Engineer: The target is NADH dehydrogenase subunit C from Methanomassiliicoccales.

Target sequence: MSIHANDGAIEKIAERQSLENVRLATIITVDKGDGNLELIYVLDVNGALTSINCEFPQDQELASLSSVFAGAENMEREIIDLMGIRFEGIRGGLFLEPGSSIIAPLRKQPLGVK

Starting minibinder: GRLYYIRIELGDDDDVVEIFERILDFFRRGDRRVLWPFVFVQKDKDDDIERFYFRVLAEDDDEAEEVLELLREEFPDYDIEEAFFN

Backbone model:
């Protein structure tokens, strides 16, 4: 039984892909600043960009879209490294320096404060 | 080539998907190497600042600076800088 905040979004994407020519253009990750995060799945549907999004509390683990689009895995790994979001079955360590104590540098961290 | 992250500071009325589409169009028109589709947005309501990050691939620092200057010319109302993660 599915228990992830983004299960509905993944189902919509998979359904759309079964009916139309769909590519995953990007996954935009938003730290809303209020304890909630948002994923915006940007799809190229028959040559036009459209989006499907979900909002979730910052400490929840999400399902991976990689079962629908294999290319999503690398996007999700970067999101783990830079935003600290967890995706079931996906590990980070792709973009942060080895031995770094920096965790999720893009969450609640204004540029220029350092 | 090397990977470069670029930050754009957004206002409250900017649509992040629209900004992404404008950036995509800019780079495609310029025939420039961008590592699509890795895009991140930080919105911090406490600081009243929204930050849009994306990646570009450039041969070296000189090309990255050229891309940055061209982005500033295309988006003159935005504060655009190279971003670093340490």
């Amino acid at each position: 039984m599915s228990i992830h905040a983004n299960d509905g979004a993944i189902e919509k994407i998979a359904e759309r892909q079964s009916l139309e020519n769909v590519r995953l253009a990007t996954i935009i990750t938003v730290d809303k600043g209020d304890g909630n995060l948002e994923l915006i799945y940007v799809l190229d549907v028959n040559g036009a960009l459209t989006s499907i999004n979900c909002e979730f509390p910052q400490d929840q683990e999400l399902a991976s879209l990689s079962s629908v689009f294999a290319g999503a895995e690398n996007m999700e790994r970067e999101i783990i490294d830079l935003m600290g979001i967890r995706f079931e079955g996906i590990r980070g360590g792709l973009f942060l320096e080895p031995g770094s104590s920096i965790i999720a540098p893009l969450r609640k961290q204004p540029l220029g404060v350092k | 080539g090397r990977l470069y992250y670029i930050r754009i500071e957004l206002g409250d009325d900017d649509d992040v998907v629209e900004i992404f589409e404008r950036i995509l169009d800019f780079f495609r028109r310029g025939d420039r190497r961008v590592l699509w589709p890795f895009v991140f947005v930080q919105k911090d309501k406490d600081d009243d600042i929204e930050r849009f990050y994306f990646r570009v691939l450039a041969e070296d620092d000189d090309e990255a600076e050229e891309v940055l200057e061209l982005l500033r010319e295309e988006f003159p109302d935005y504060d655009i800088e190279e971003a670093f993660f340490n």

Analyst: All the structures and outcomes here are computed predictions, and none has been tested experimentally.

Engineer: Is swapping the binder's valine 41 to glutamine favourable or unfavourable for binding?

Analyst: Unfavourable, by prediction, so valine stays. Val41, in the binder's second strand, forms backbone hydrogen bonds with the target's Thr29 and Asp31 and rests against Val30. Glutamine loses all of that and meets target Lys108 instead. A compact, branched side chain probably suits this strand pairing better than a long polar one.

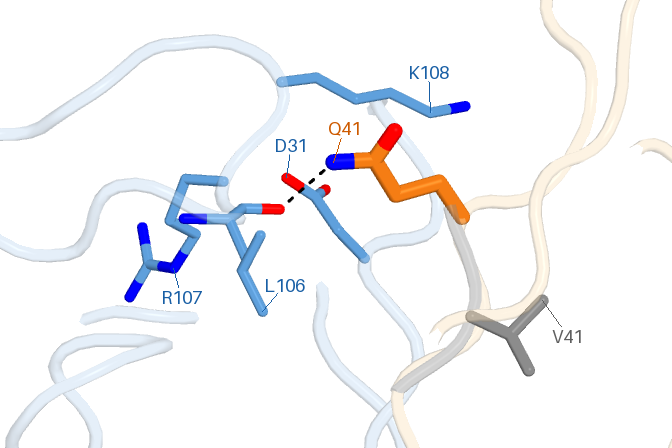
Valine 41 to glutamine, with the old binder laid onto the new pose, the old side chain gray, the new one orange, and target Asp31, Leu106, Arg107 and Lys108 blue. The close-ups each come from a single predicted structure, whose polar contacts are dashed; only those that persist from model to model count as bonds in the text.

Engineer: In what direction, if any, would tyrosine 5 to phenylalanine with tyrosine 53 to lysine move binding?

Analyst: Downward in the model, and both are dropped. In the first strand, Phe5 still touches target Leu82 but lacks the hydroxyl that bonded to Glu78. In the third, Lys53 gives up the ring's contacts with target Leu106 and Leu111. Either loss could be responsible.

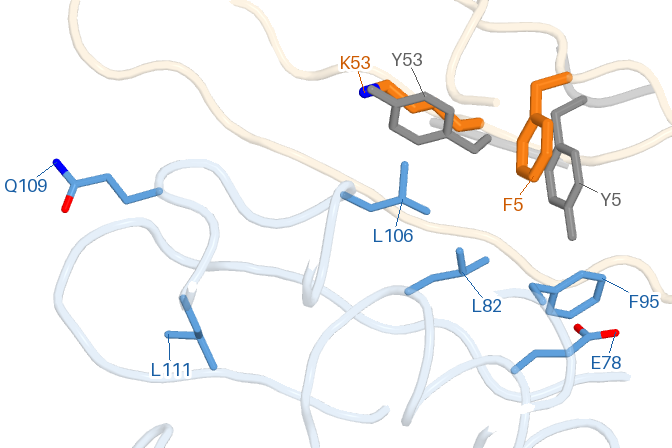
Tyrosine 5 to phenylalanine and tyrosine 53 to lysine, with target Glu78, Leu82, Leu106 and Leu111.

Engineer: Is the glutamate 81 to tyrosine version a better binder than the best design so far?

Analyst: Yes, it's predicted to be better, and it carries forward. Glu81, in the fourth strand, has no lasting target contact, whereas tyrosine lies against target Val113. Binder Glu82 also gains a backbone hydrogen bond with target Lys114, so the ring may help secure this end of the target. Elsewhere, binder Lys43 reaches target Val30, and binder Phe85 leaves target Leu106.

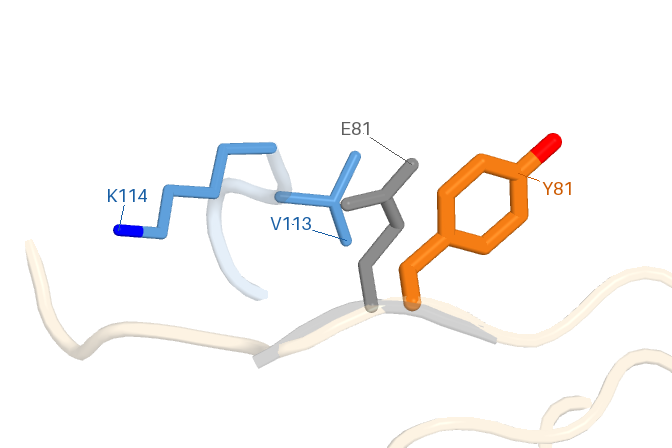
Glutamate 81 to tyrosine, with target Val113 and Lys114.

Engineer: Rate phenylalanine 40 to histidine: helps, hurts, or neutral?

Analyst: It hurts predicted binding, so Phe40 stays. From the second strand, it sits among the target's Thr29, Glu78, Ile79, Leu82, Met83 and Leu106. Histidine keeps only Ile79, Met83 and Leu106, and nearby binder Gln42 loses its bond to target Gln109. A smaller, more polar ring seems a poor match for this largely hydrophobic pocket.

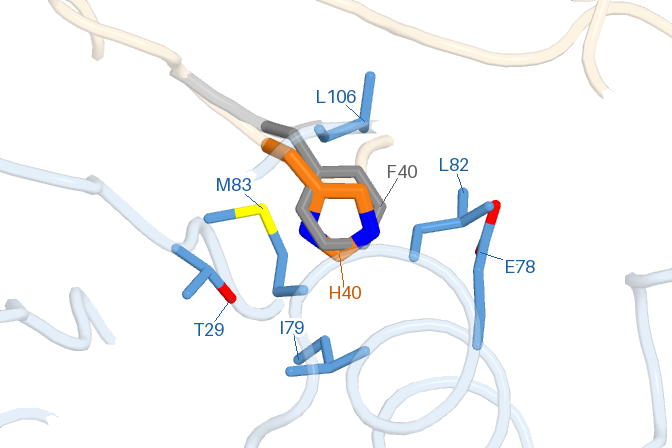
Phenylalanine 40 to histidine, with target Thr29, Glu78, Ile79, Leu82, Met83 and Leu106.

Engineer: Is lysine 43 to glutamate with phenylalanine 85 to asparagine favourable or unfavourable?

Analyst: Unfavourable, as computed, and neither is kept. Glu43, in the second strand, replaces a like-charge pairing with a salt bridge to target Lys32. But Asn85, in the binder's tail, loses the ring's contacts with target Leu82, Pro105 and Leu111, and the pose shifts. Lost hydrophobic contact may outweigh the better charge match, though this step doesn't separate the swaps.

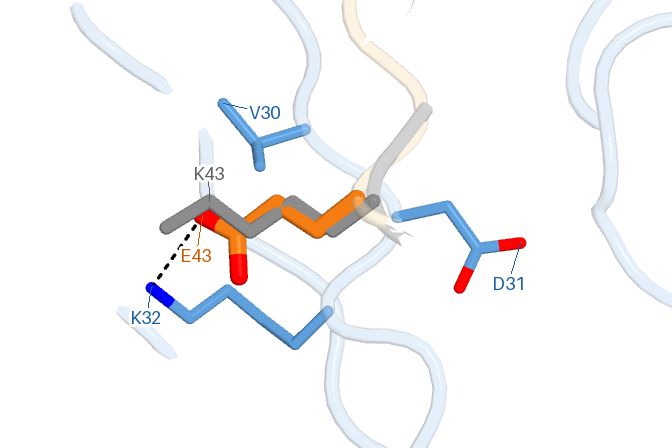
Lysine 43 to glutamate, with target Val30, Asp31 and Lys32.

Engineer: Which way, if any, would phenylalanine 38 to methionine move binding?

Analyst: Upward, the predictions say, so it joins the best design so far. In the loop before the second strand, Phe38 touches target Glu78 and Leu82. Methionine keeps Glu78 and trades Leu82 for Met75 and Ile79, while binder Gln42 gains contact with target Leu106. The new side chain appears to fit this part of the target's helix better.

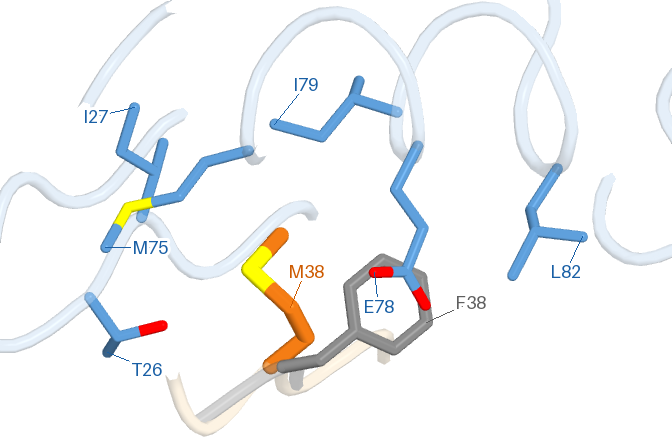
Phenylalanine 38 to methionine, with target Met75, Glu78, Ile79 and Leu82.

Engineer: Does arginine 72 to isoleucine make a better binder than that design?

Analyst: No, they're predicted to be on par, and arginine stays. Arg72, in the second helix, only grazes target Lys114, and isoleucine has no persistent contact. Binder Arg7 gains a hydrogen bond to the backbone of target Leu111 without evident benefit.

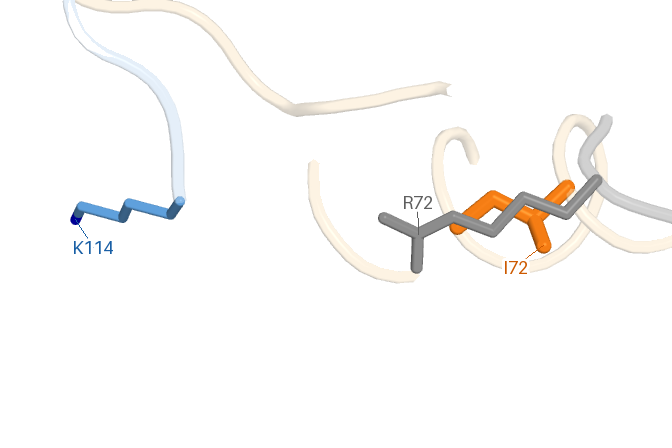
Arginine 72 to isoleucine, with target Lys114.

Engineer: Does phenylalanine 40 to tyrosine help, hurt, or come out neutral?

Analyst: Neutral in the model, so it isn't adopted. Tyrosine preserves the pocket contacts, adds target Thr29 and hydrogen-bonds to Glu78. Binder Trp36 also bonds to that glutamate, but binder Tyr5 stops doing so, and binder Tyr53 and Phe85 lose some packing. The gains and losses may cancel.

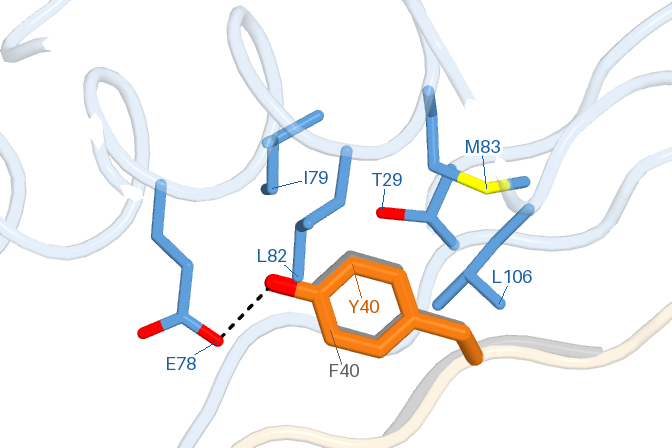
Phenylalanine 40 to tyrosine, with target Thr29, Glu78, Ile79, Leu82, Met83 and Leu106.

Engineer: Is phenylalanine 84 to methionine favourable or unfavourable?

Analyst: Neither; the prediction looks neutral, and Phe84 remains. At this tail position, methionine keeps the backbone hydrogen bond with target Gly112 and the contact with Lys114, losing only Val113. The backbone may matter more here than the ring.

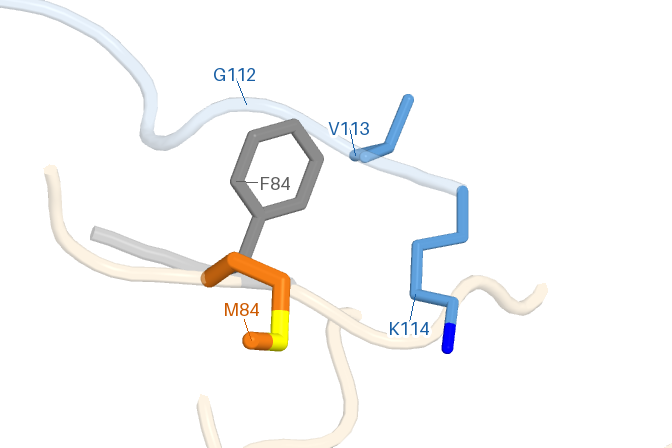
Phenylalanine 84 to methionine, with target Gly112, Val113 and Lys114.

Engineer: In what direction, if any, would phenylalanine 85 to tyrosine move binding?

Analyst: No direction; predicted binding stays put, and so does Phe85. Tyrosine holds on to target Pro105 but loses Leu82 and Leu111. Binder Tyr5 picks up target Leu111 while giving up its bond to Glu78, which may partly make up for the lost packing.

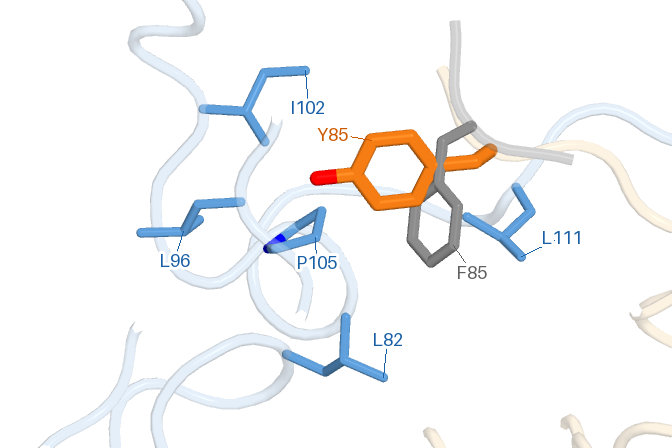
Phenylalanine 85 to tyrosine, with target Leu82, Pro105 and Leu111.

Engineer: Is the arginine 55 to histidine version better than the best design so far?

Analyst: No, they're modelled as on par, so arginine is retained. Arg55, in the third strand, lies against target Glu78 and forms a salt bridge with it. Histidine only brushes that residue, which suggests the bridge contributes little.

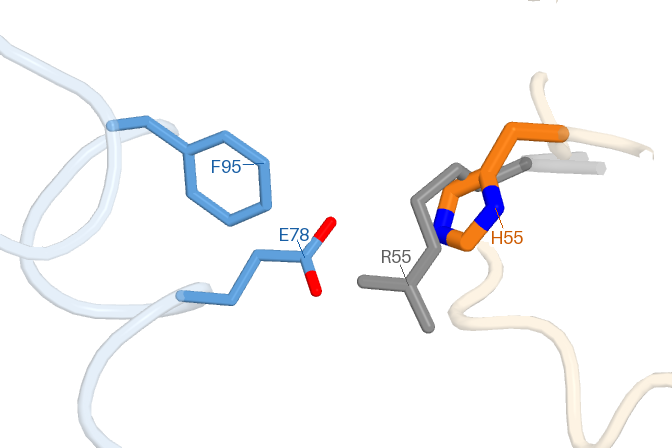
Arginine 55 to histidine, with target Glu78 and Phe95.

Engineer: Rate valine 41 to histidine: helps, hurts, or neutral?

Analyst: It hurts predicted binding badly and is discarded. Histidine keeps the backbone bonds with target Thr29 and Asp31 and still touches Val30. The losses lie elsewhere: binder Tyr5, Arg7 and Gln42 lose interactions with target Glu78, Val113 and Gln109, respectively. As with glutamine, valine's shape may suit the strand better, but the contacts don't explain so large a drop.

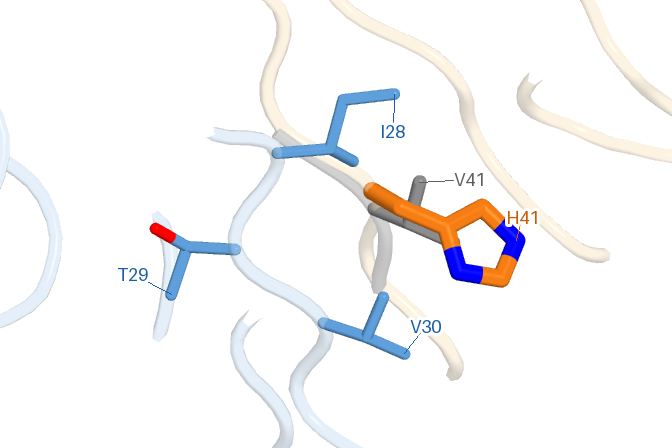
Valine 41 to histidine, with target Ile28, Thr29 and Val30.

Engineer: Is glutamine 42 to glutamate with glutamate 82 to lysine favourable or unfavourable?

Analyst: Unfavourable, by prediction, so both are left behind. Gln42, in the second strand, hydrogen-bonds to the backbone of target Leu106 and Gln109. Glutamate, which lacks the amide's donor group, only skims target Asp31, Leu106 and Pro110. In the fourth strand, Lys82 loses the backbone bond with target Lys114, perhaps through charge repulsion. Neither swap can be blamed alone.

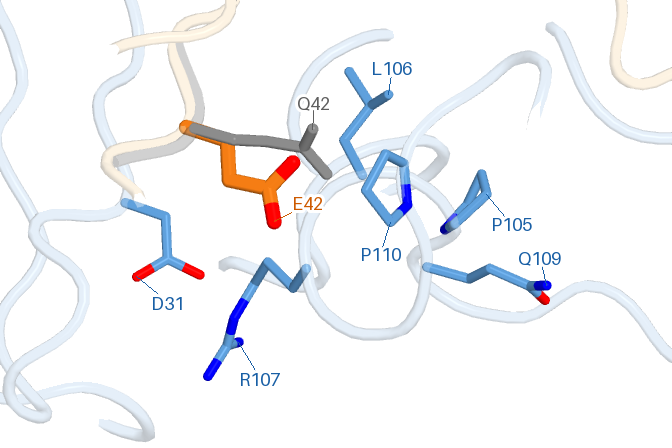
Glutamine 42 to glutamate, with target Asp31, Leu106, Gln109 and Pro110.

Engineer: Which way, if any, would arginine 55 to lysine move binding?

Analyst: Neither way, as computed, and Arg55 stays. Lysine preserves the salt bridge with target Glu78 without the packing, and binder Tyr5 loses its bond to that residue. Together with the histidine step, this points to a tolerant position.

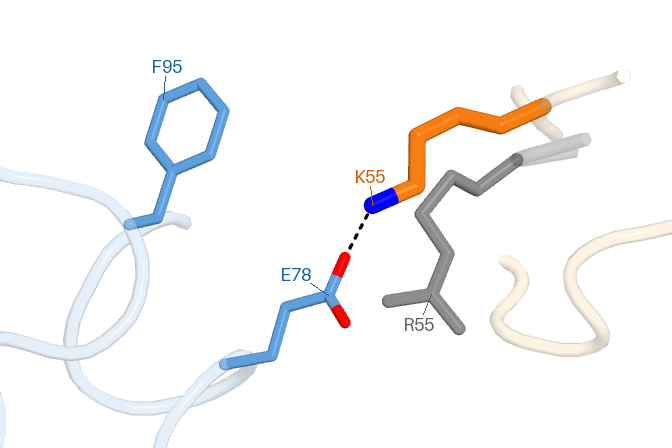
Arginine 55 to lysine, with target Glu78 and Phe95.

Engineer: Does phenylalanine 84 to isoleucine give a better binder than the best design so far?

Analyst: No, they're expected to be on par, so the design is unchanged. Isoleucine keeps the backbone bond with target Gly112 and the contacts with Val113 and Lys114, and also rests against Gly112. Again, an aromatic ring seems optional here.

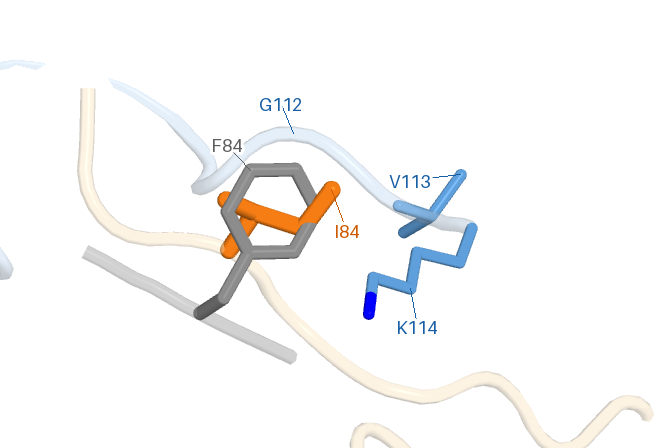
Phenylalanine 84 to isoleucine, with target Gly112, Val113 and Lys114.

Engineer: Does methionine 38 to proline help, hurt, or come out neutral?

Analyst: Neutral, by prediction, and methionine stays. Proline touches the same target residues, Met75, Glu78 and Ile79, so reaching that patch probably matters more than flexibility. New contacts elsewhere, including a backbone bond between binder Val39 and target Ile27, bring no clear gain.

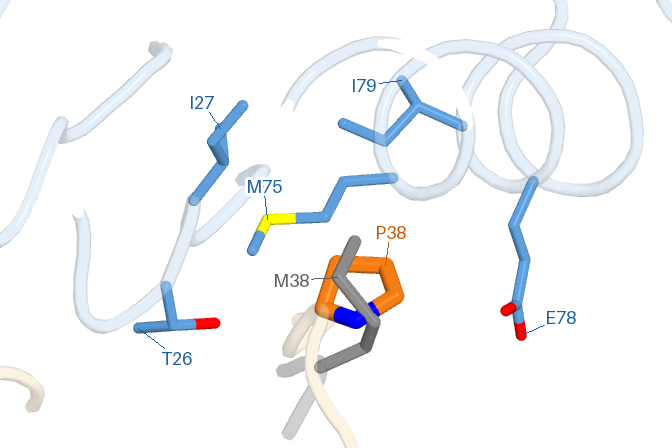
Methionine 38 to proline, with target Ile27, Met75, Glu78 and Ile79.

Engineer: Is tyrosine 5 to tryptophan with tryptophan 36 to aspartate favourable or unfavourable?

Analyst: Favourable in the model, and both carry forward. Trp5 gives up the hydrogen bond to target Glu78 but extends from Leu82 to Leu106 and Leu111. In the loop, Trp36 only grazes target Met75 and Glu78, and its replacement puts a negative charge near Glu78. Binder Phe40 loses contact with target Glu78, as do binder Gln42 and Tyr53 with target Leu106. Broader coverage of the leucines is a plausible reason for the gain, but neither swap is tried alone.

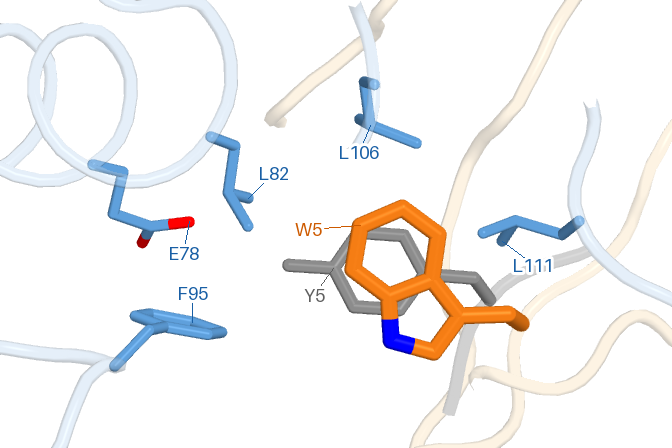
Tyrosine 5 to tryptophan, with target Glu78, Leu82, Leu106 and Leu111.

Engineer: On this design, in what direction, if any, would phenylalanine 40 to tyrosine move binding?

Analyst: No direction; modelled binding holds level, and Phe40 is kept. Tyrosine retains target Ile79, Leu82, Met83 and Leu106, adds Thr29 and Glu78, and again bonds to Glu78. That bond may only repay the cost of taking the hydroxyl out of water.

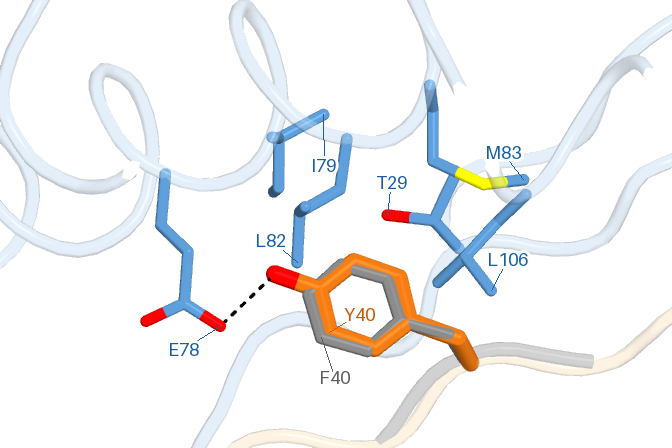
Phenylalanine 40 to tyrosine, with target Thr29, Glu78, Ile79, Leu82, Met83 and Leu106.

Engineer: Is the arginine 7 to leucine version better than the best design so far?

Analyst: No, they're predicted to be on par, so arginine remains. Arg7, in the first strand, lies against target Val113, which leucine scarcely reaches. Binder Gln42 regains contact with target Leu106, possibly offsetting that loss.

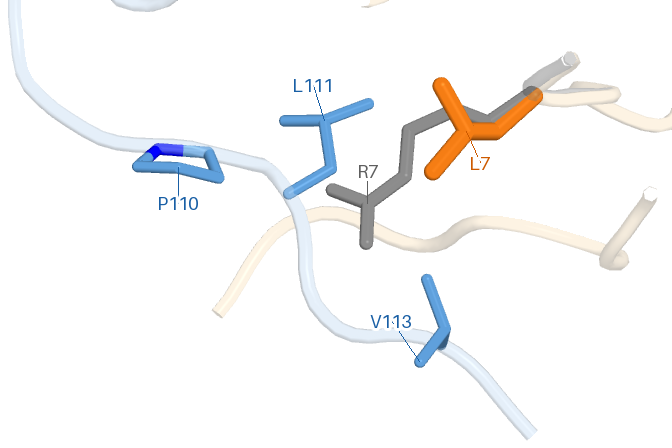
Arginine 7 to leucine, with target Pro110, Leu111 and Val113.

Engineer: Which design is best overall?

Analyst: The one combining glutamate 81 to tyrosine, phenylalanine 38 to methionine, tyrosine 5 to tryptophan and tryptophan 36 to aspartate. It is predicted to bind far better than the start, with a confidently modelled interface.

Final sequence: GRLYWIRIELGDDDDVVEIFERILDFFRRGDRRVLDPMVFVQKDKDDDIERFYFRVLAEDDDEAEEVLELLREEFPDYDIYEAFFN

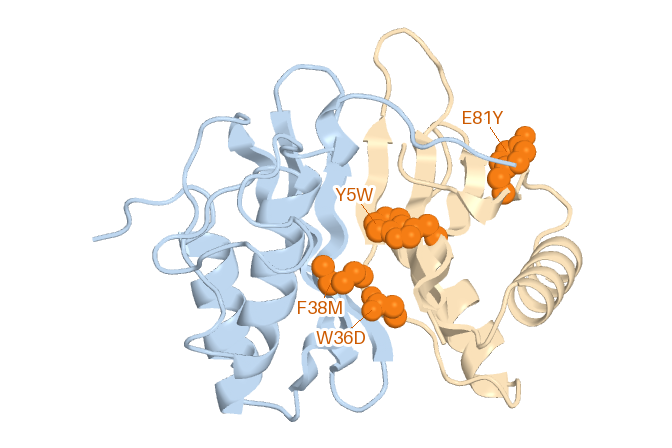
The whole final complex, with the target pale blue, the binder pale orange and the side chains that differ from the start as orange spheres.

Engineer: What does this target want from a binder?

Analyst: The predictions favour backbone pairing backed by hydrophobic contact. The binder's second strand pairs with target Thr29 and Asp31, with compact valine preferred at position 41. Position 40 takes phenylalanine or tyrosine to fill the target pocket of Ile79, Leu82, Met83 and Leu106. Methionine or proline at binder position 38 reaches target Met75 and Ile79, and tyrosine at 81 covers target Val113.

With less certainty, since they come from paired swaps, the predictions also favour aromatic residues at binder positions 5, 53 and 85 around the target's leucines, with tryptophan at 5, and keeping binder Gln42 and Glu82 for their bonds to the target's backbone. Binder positions 7, 55, 72 and 84 tolerate the swaps tried.

They argue against glutamine or histidine at binder position 41, histidine at 40, and probably polar replacements for the rings at 53 and 85. Extra hydrogen bonds to target Glu78 bring no clear predicted gain, so nonpolar fit around the paired strand looks like the better priority.